# Mutating a nanobody against an Asp23/Gls24 family protein

The target is an Asp23/Gls24 family envelope stress response protein from the Terrabacteria group, possibly a single domain of it.

Target sequence: MVIAPRVLEVITGIAAAKVDGVHSLQNKRVADSWSKTSLNKGVYLETDDEGQVTADIYVYLEYGVNVPAVSMDIQRAVKTAVYNYAEVQVAAVNIHVS

Starting nanobody sequence: QVQLVESGGGLVQAGDSLRLSCAASGRTDDDYLMGWFRQALGKEREFVAVILWSVGATYYTDSVKGRFTISRDNAKNTVYLQMNSLKPEDTAVYYCARQDDFTGPFFGNPEGYDYWGQGTQVTVSS

Co-folded model of the target and the binder:
């Protein structure tokens, strides 16, 4: 089965949003007058020259959570979901907390 | 062209269940998100639930988790919202929506959805 790259981003976003302690996903904090390129996805996937997939996830966490612990939970949930749905191994999941 | 038609709304008492249906017509060649939104009188339209059509991944707003279930029937090209343990606060017009190209705001923002149904009223009395 071939999964479109944007579908992988949606799978990733859903997996991240389900983790306890995650308040919401949000776009990059892009301050510019050209906001038409700002997508409110919160998830960015890229594939390098060697075929490795990297995910960058922008999240707002609930007040008072253990940030390192929640971040690790997100990384684990995303890798698991992307592999289970698409059979793609994500090499790195980078968490950006606001 | 995609058309969405909701059904199943009605007047019920608190604690009751309802199932909403959204029949879709049009192209199904690509993947898409199907979502439910609701709008109470005097409030803005808010996200309820979403399903990613191809793989069945789901997400719910916090206030409905454990009570509402979104599901799909591929053969009928229909999405459902099973609403259990209804509360007066669930009273709203419920809208089915579809997002095809995943380029807009994340799935919880109504601005990202390209197609909308007409809405079906759900009224929950105490």

The site centers on a target helix carrying Arg6, Val7, Glu9, Val10, Ile11, Gly13, Ile14, Ala15, Ala17 and Lys18. Nearby are helical Tyr85, strand residues His23 and Leu25, and loop residues Asn40 and Lys41. The binder approaches with CDR1 (around position 31), CDR2 (52–59) and CDR3 (around 102–110). Numbering is sequential along each chain, with no antibody scheme.

All structures and outcomes here come from computation, and no affinity has been measured. Each mutant is built on and compared with the reference, the best design so far.

## Aspartate 31 to proline, phenylalanine 102 to leucine, proline 105 to valine

What follows from changing CDR1 and CDR3 together?

Result: Predicted affinity falls sharply. In the reference, binder Asp31 touches target Val7, Phe102 covers target Arg6, Val7 and Val10, and Pro105 grazes target Asn40. The mutant cannot be placed reliably. Moving prolines may reshape both loops, but no single mutation can be blamed.

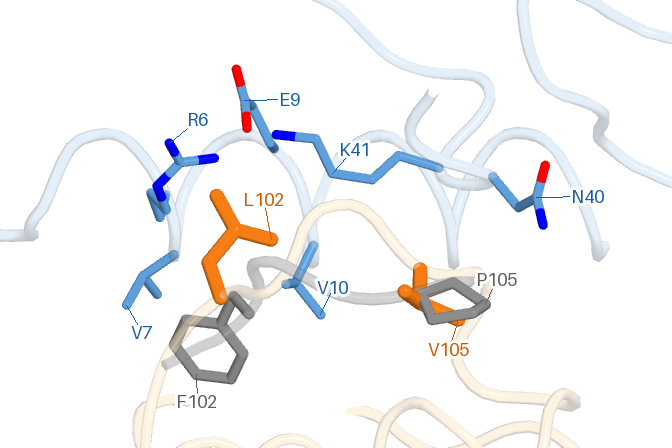
Phenylalanine 102 to leucine and proline 105 to valine, overlaid on the reference pose near target Arg6, Val10 and Asn40, with old side chains gray, new ones orange and target residues blue. Throughout, dashed lines are the polar contacts of just the one model drawn; the text counts only contacts that most of the models share.

## Serine 54 to alanine

Does this CDR2 hydroxyl matter?

Result: The mutation is predicted to be tolerated, with little change. Alanine rests against target Val7, which serine only brushed, while binder Phe106 loses contact with target Lys41. The hydroxyl seems dispensable, and the reference stays.

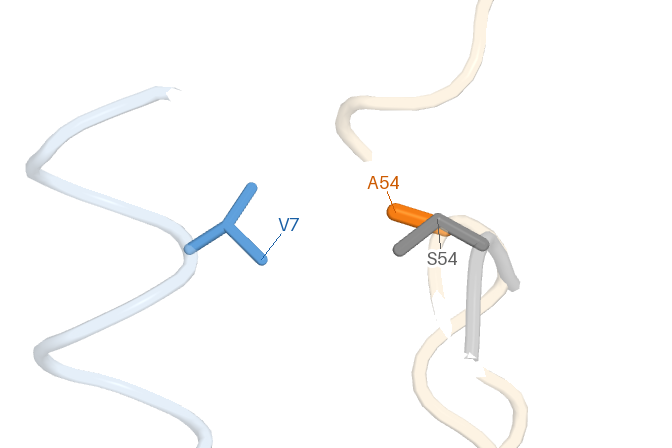
Serine 54 to alanine, beside target Val7.

## Tyrosine 59 to methionine, phenylalanine 106 to leucine

Can aliphatic side chains stand in for two rings?

Result: This mutant is expected to be a weaker binder. Binder Tyr59 lay against target Ala17 and Lys18. Phe106 met target Gly13, Leu25 and Lys41 and shared a backbone hydrogen bond with Asn40. The new pose is uncertain, and the loss of either flat ring could be responsible.

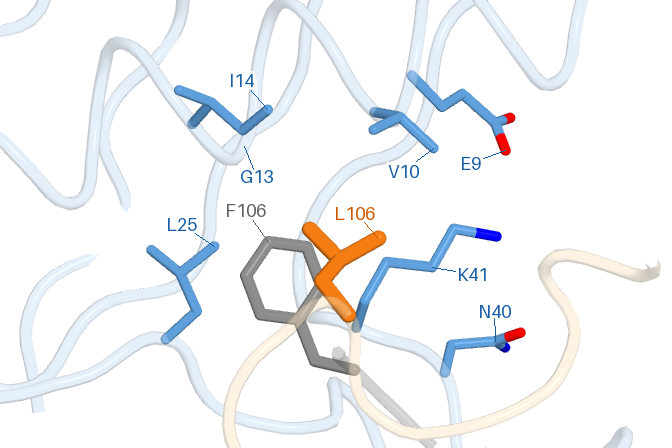
Phenylalanine 106 to leucine, near target Gly13, Leu25, Asn40 and Lys41.

## Aspartate 31 to asparagine, serine 54 to asparagine, phenylalanine 107 to leucine

How does one mutation in each CDR fare?

Result: The trio is predicted to destabilize the complex greatly, leaving no dependable pose. Binder positions 31 and 54 bordered target Val7, and Phe107 leaned on target Ile14. Leucine may cover Ile14 less well, though the asparagines could also contribute.

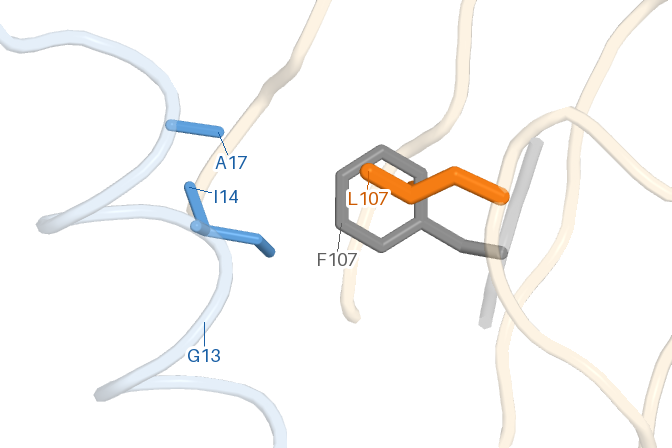
Phenylalanine 107 to leucine, overlaid on the reference pose by target Gly13, Ile14 and Ala17.

## Leucine 52 to alanine

What does shortening this side chain do?

Result: It is expected to hurt badly. Binder Leu52 sat against target Val10, and the model finds no convincing placement without it. Alanine probably cannot reach that greasy surface.

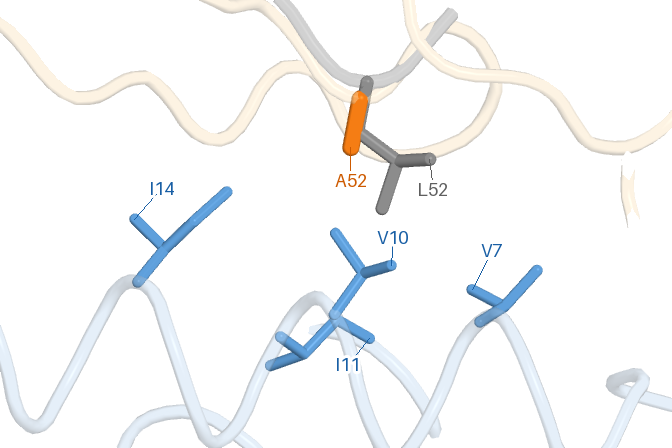
Leucine 52 to alanine, facing target Val7, Val10, Ile11 and Ile14.

## Tyrosine 59 to glutamine

Can an amide replace the phenol?

Result: Predicted affinity drops steeply, and the binding mode becomes unclear. Binder Tyr59 covered target Ala17 and Lys18. Flexible, polar glutamine likely offers less to the alanine methyl and the lysine's hydrocarbon stem.

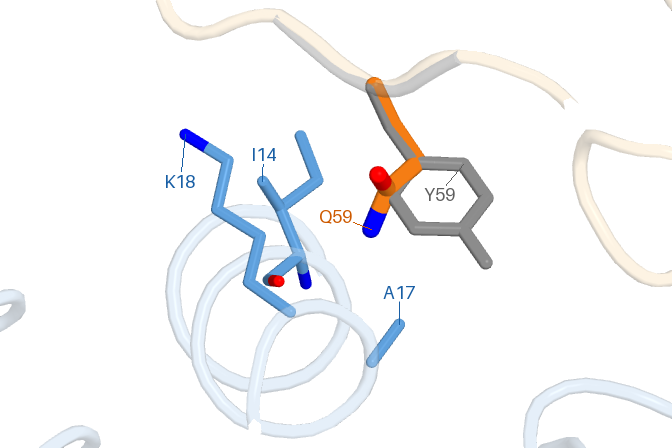
Tyrosine 59 to glutamine, overlaid on the reference pose by target Ile14, Ala17 and Lys18.

## Serine 54 to alanine, phenylalanine 102 to leucine, threonine 103 to arginine

How do these three act in combination?

Result: The mutant is expected to be a much stronger binder and becomes the reference. Binder Arg103 lies along target Arg6, which threonine only skimmed, and forms a salt bridge with target Glu9. Leu102 keeps the contacts with target Arg6, Val7 and Val10 and adds a backbone hydrogen bond to Lys41, which binder Phe106 releases. Ala54 meets target Val7 but changed little alone, so the gain probably involves one or both CDR3 mutations.

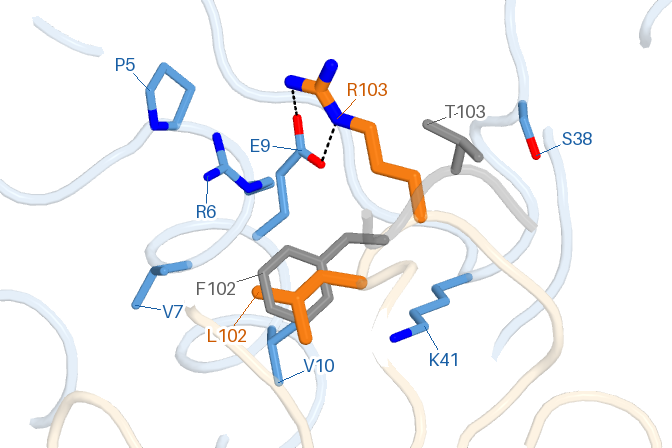
Phenylalanine 102 to leucine and threonine 103 to arginine, near target Arg6, Val7, Glu9, Val10 and Lys41.

## Aspartate 31 to tryptophan, tyrosine 59 to arginine, leucine 102 to tyrosine

What comes of two new rings and a positive charge?

Result: The set is predicted to be highly damaging, and no trustworthy pose emerges. Tryptophan cannot keep the salt bridge that binder Asp31 now makes with target Arg6. Arg59 would bring like charge toward target Lys18, and Tyr102 might fit poorly over target Val7 and Val10. These possible causes cannot be separated.

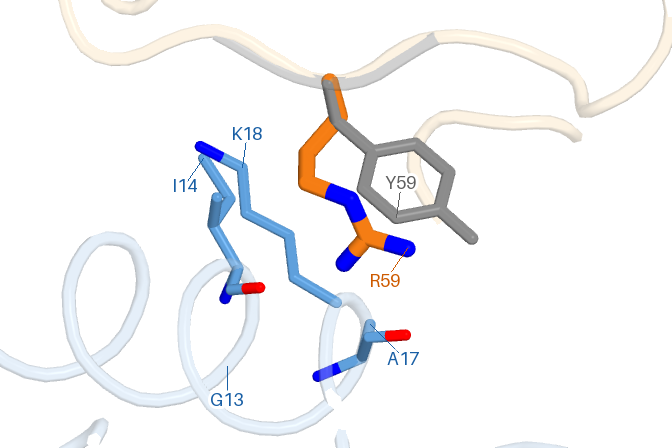
Tyrosine 59 to arginine, overlaid on the reference pose by target Ile14, Ala17 and Lys18.

## Alanine 57 to methionine

What does a longer side chain do here?

Result: It is predicted to stabilize the complex and is carried forward. Binder Ala57 reached only target Tyr85, whereas methionine also meets Ile11, Ile14 and Ala15, apparently filling a hydrophobic recess between helices. CDR3 also gains contacts with target Arg6, Leu25 and Asn40.

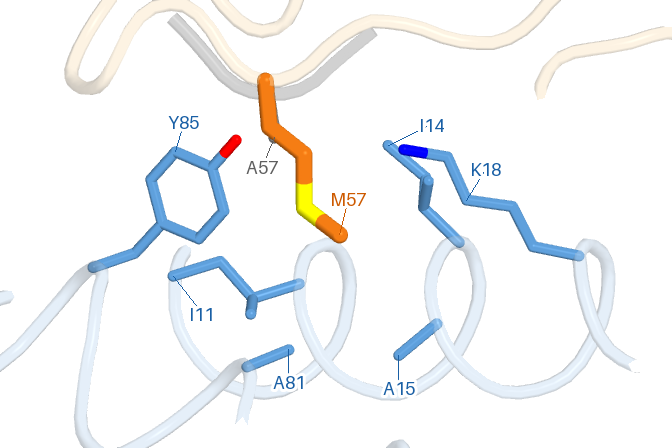
Alanine 57 to methionine, among target Ile11, Ile14, Ala15 and Tyr85.

## Alanine 54 to tryptophan

What about a large ring at position 54?

Result: Predicted affinity plunges. Binder Ala54 fitted against target Val7, but the tryptophan mutant has no reliable placement. A spot that accepts serine or alanine is probably too tight for an indole.

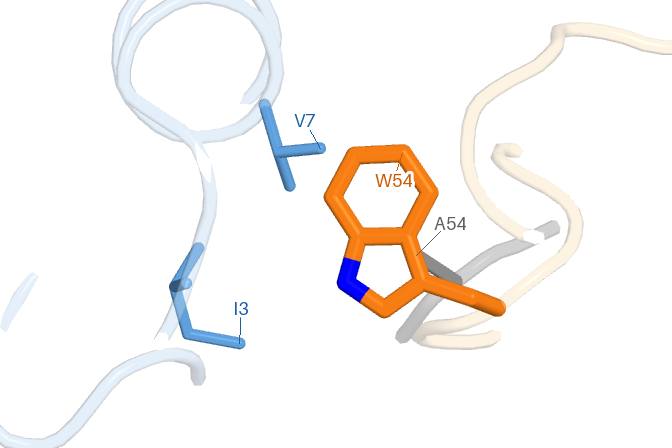
Alanine 54 to tryptophan, overlaid on the reference pose by target Ile3 and Val7.

## Glycine 104 to threonine, glycine 108 to arginine

How does CDR3 respond when two glycines gain side chains?

Result: The pair is expected to help, giving a new reference. Binder position 104 goes from grazing target Val10 to resting on Gly13, where the lack of a side chain leaves room. Arg108 hydrogen-bonds to the backbone of target His23, where glycine had no lasting contact. Binder Phe107 gains target Ala17, while Asp101 loses a backbone hydrogen bond to target Arg6. Either mutation may supply the benefit.

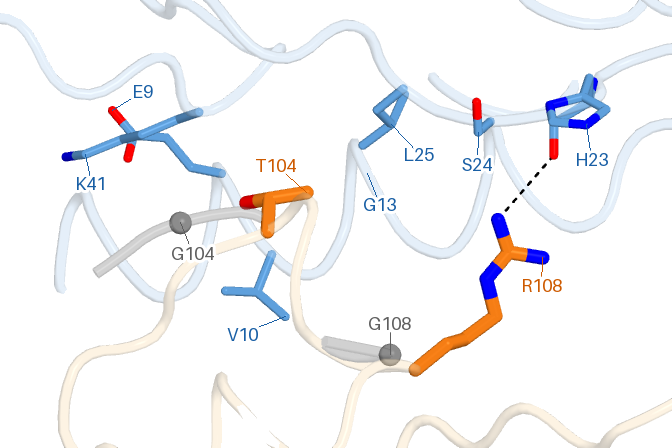
Glycine 104 to threonine and glycine 108 to arginine, near target Val10, Gly13 and His23.

## Leucine 33 to phenylalanine, alanine 54 to isoleucine, threonine 104 to aspartate

What is the effect of extra hydrophobic bulk plus an acid?

Result: Predicted affinity falls. Binder Phe33 engages target Val10 more than leucine did, and Ile54 retains target Val7. Asp104, however, leaves target Gly13 and only brushes Arg6 and Lys41. CDR3 gains other contacts with those two but loses target Ala17 and His23. This shift may be the cost, although no mutation is isolated.

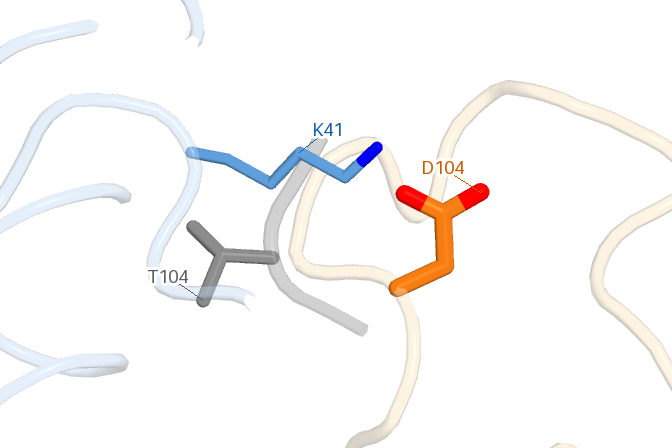
Threonine 104 to aspartate near target Lys41, with the reference binder overlaid on the new pose.

## Leucine 33 to isoleucine, tyrosine 59 to tryptophan, leucine 102 to tyrosine

Are these largely hydrophobic replacements interchangeable with the originals?

Result: The mutant is expected to be a far weaker binder, with an unresolved pose. Binder Leu33 only skimmed target Val10, but Tyr59 covered target Ile14, Ala17 and Lys18, and Leu102 covered Arg6, Val7 and Val10. Larger rings may disturb either patch.

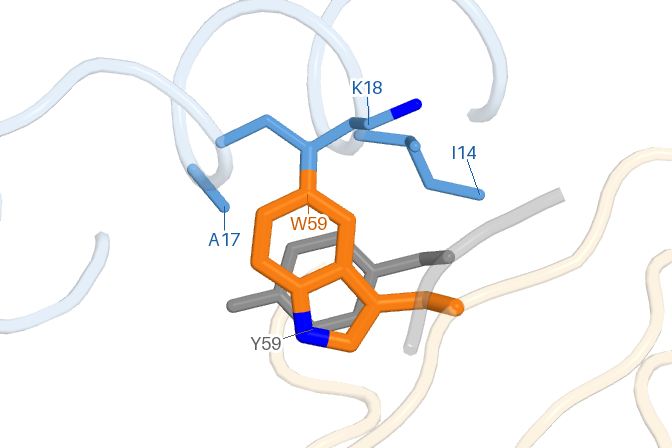
Tyrosine 59 to tryptophan, beside target Ile14, Ala17 and Lys18.

## Tyrosine 59 to threonine

Is a small side chain with a hydroxyl enough?

Result: The mutation is predicted to be very damaging. Binder Thr59 still touches target Ile14 and Lys18 but misses Ala17. Binder Arg108 moves its hydrogen bond from target His23 to Ala17, and new CDR3 contacts with target Arg6 and Lys41 do not compensate. Tyrosine's broad ring seems to matter.

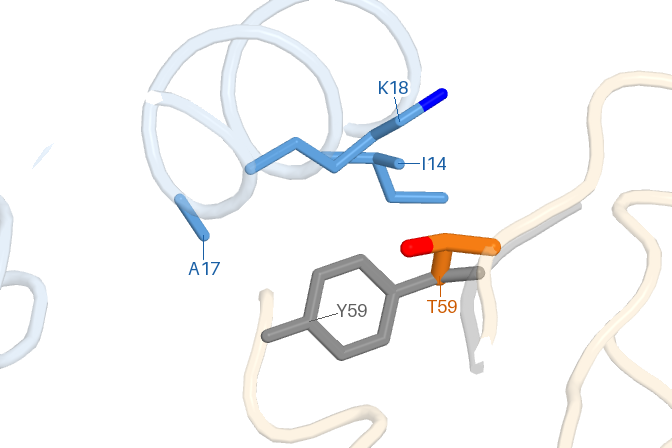
Tyrosine 59 to threonine, beside target Ile14, Ala17 and Lys18.

## Aspartate 31 to methionine, tyrosine 59 to aspartate, leucine 102 to phenylalanine

What happens with an acid near target Lys18 and phenylalanine back at 102?

Result: The combination is predicted to destabilize the complex severely. Binder Met31 loses aspartate's light contacts with target Ala4, Arg6 and Val7. Asp59 keeps only target Lys18, without a salt bridge, and Phe102 misses target Val7. Binder Phe106 gains target Leu25, but Arg108 lets go of target His23. Reduced hydrophobic coverage is a plausible shared cause.

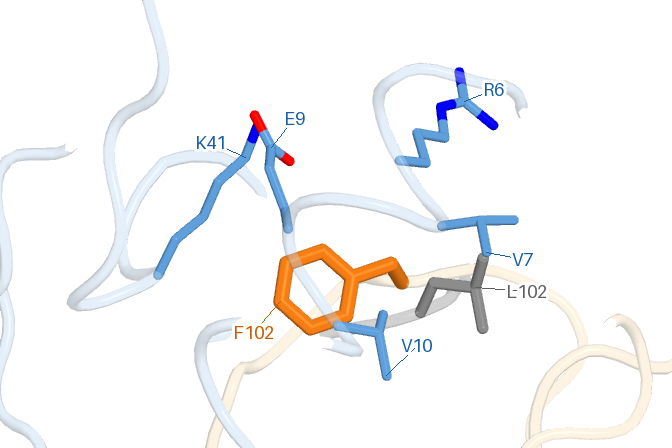
Leucine 102 to phenylalanine, near target Arg6, Val7 and Val10.

## Methionine 57 to proline, proline 110 to aspartate

How does adding one proline and removing another play out?

Result: It is expected to hurt considerably. Binder Pro57 retains target Ile14 and Tyr85 but loses Ile11 and Ala15, and binder Ala54 parts from target Val7. Position 110 has no persistent target contact either way. An underfilled recess could explain the loss, as could altered loop shape.

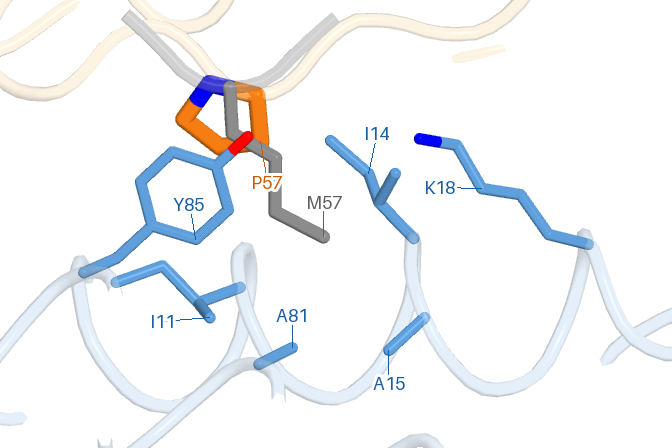
Methionine 57 to proline, among target Ile11, Ile14, Ala15 and Tyr85.

## What this target wants

The best design carries Ala54, Met57, Leu102, Arg103, Thr104 and Arg108. It is expected to bind far more strongly than the starting nanobody, and its interface is modelled with confidence.

Final sequence: QVQLVESGGGLVQAGDSLRLSCAASGRTDDDYLMGWFRQALGKEREFVAVILWAVGMTYYTDSVKGRFTISRDNAKNTVYLQMNSLKPEDTAVYYCARQDDLRTPFFRNPEGYDYWGQGTQVTVSS

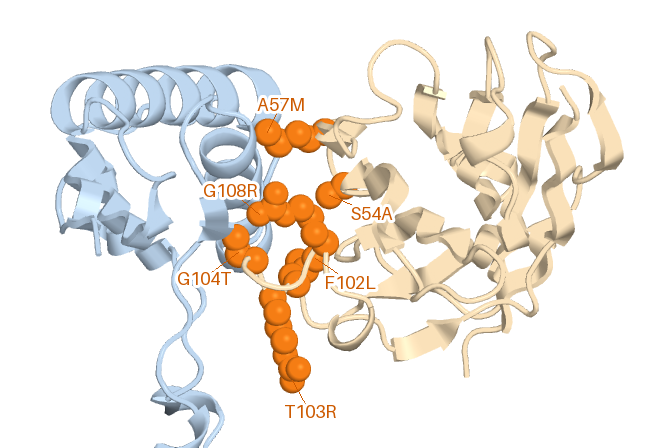
The final complex, with the target pale blue, the binder pale orange and side chains that differ from the start as orange spheres.

The predictions favor close hydrophobic coverage of the target helix. In the binder's CDR2, that means leucine at 52 against target Val7 and Val10, a small residue at 54, and methionine at 57 reaching target Ile11, Ile14, Ala15 and Tyr85. Tyrosine is preferred at 59, over target Ile14, Ala17 and Lys18. Binder Val55 and Thr58, never varied, add contact with target Ile11 and Tyr85 and a backbone hydrogen bond to Lys18, respectively.

In CDR3, the favored arrangement has Leu102 on target Arg6, Val7 and Val10, Thr104 on Gly13, Phe107 on Ile14 and Ala17, and Arg108 bonded to the His23 backbone. These positions were only changed in groups, so their individual value is less certain. The same holds for binder Arg103, whose salt bridge to target Glu9 is not among the final contacts.

The predictions most clearly disfavor alanine at binder position 52, tryptophan at 54, and glutamine or threonine at 59. Every mutant that replaces Tyr59 is predicted to bind more weakly, and proline at 57 and aspartate at 104 are suspect on evidence from combined mutations.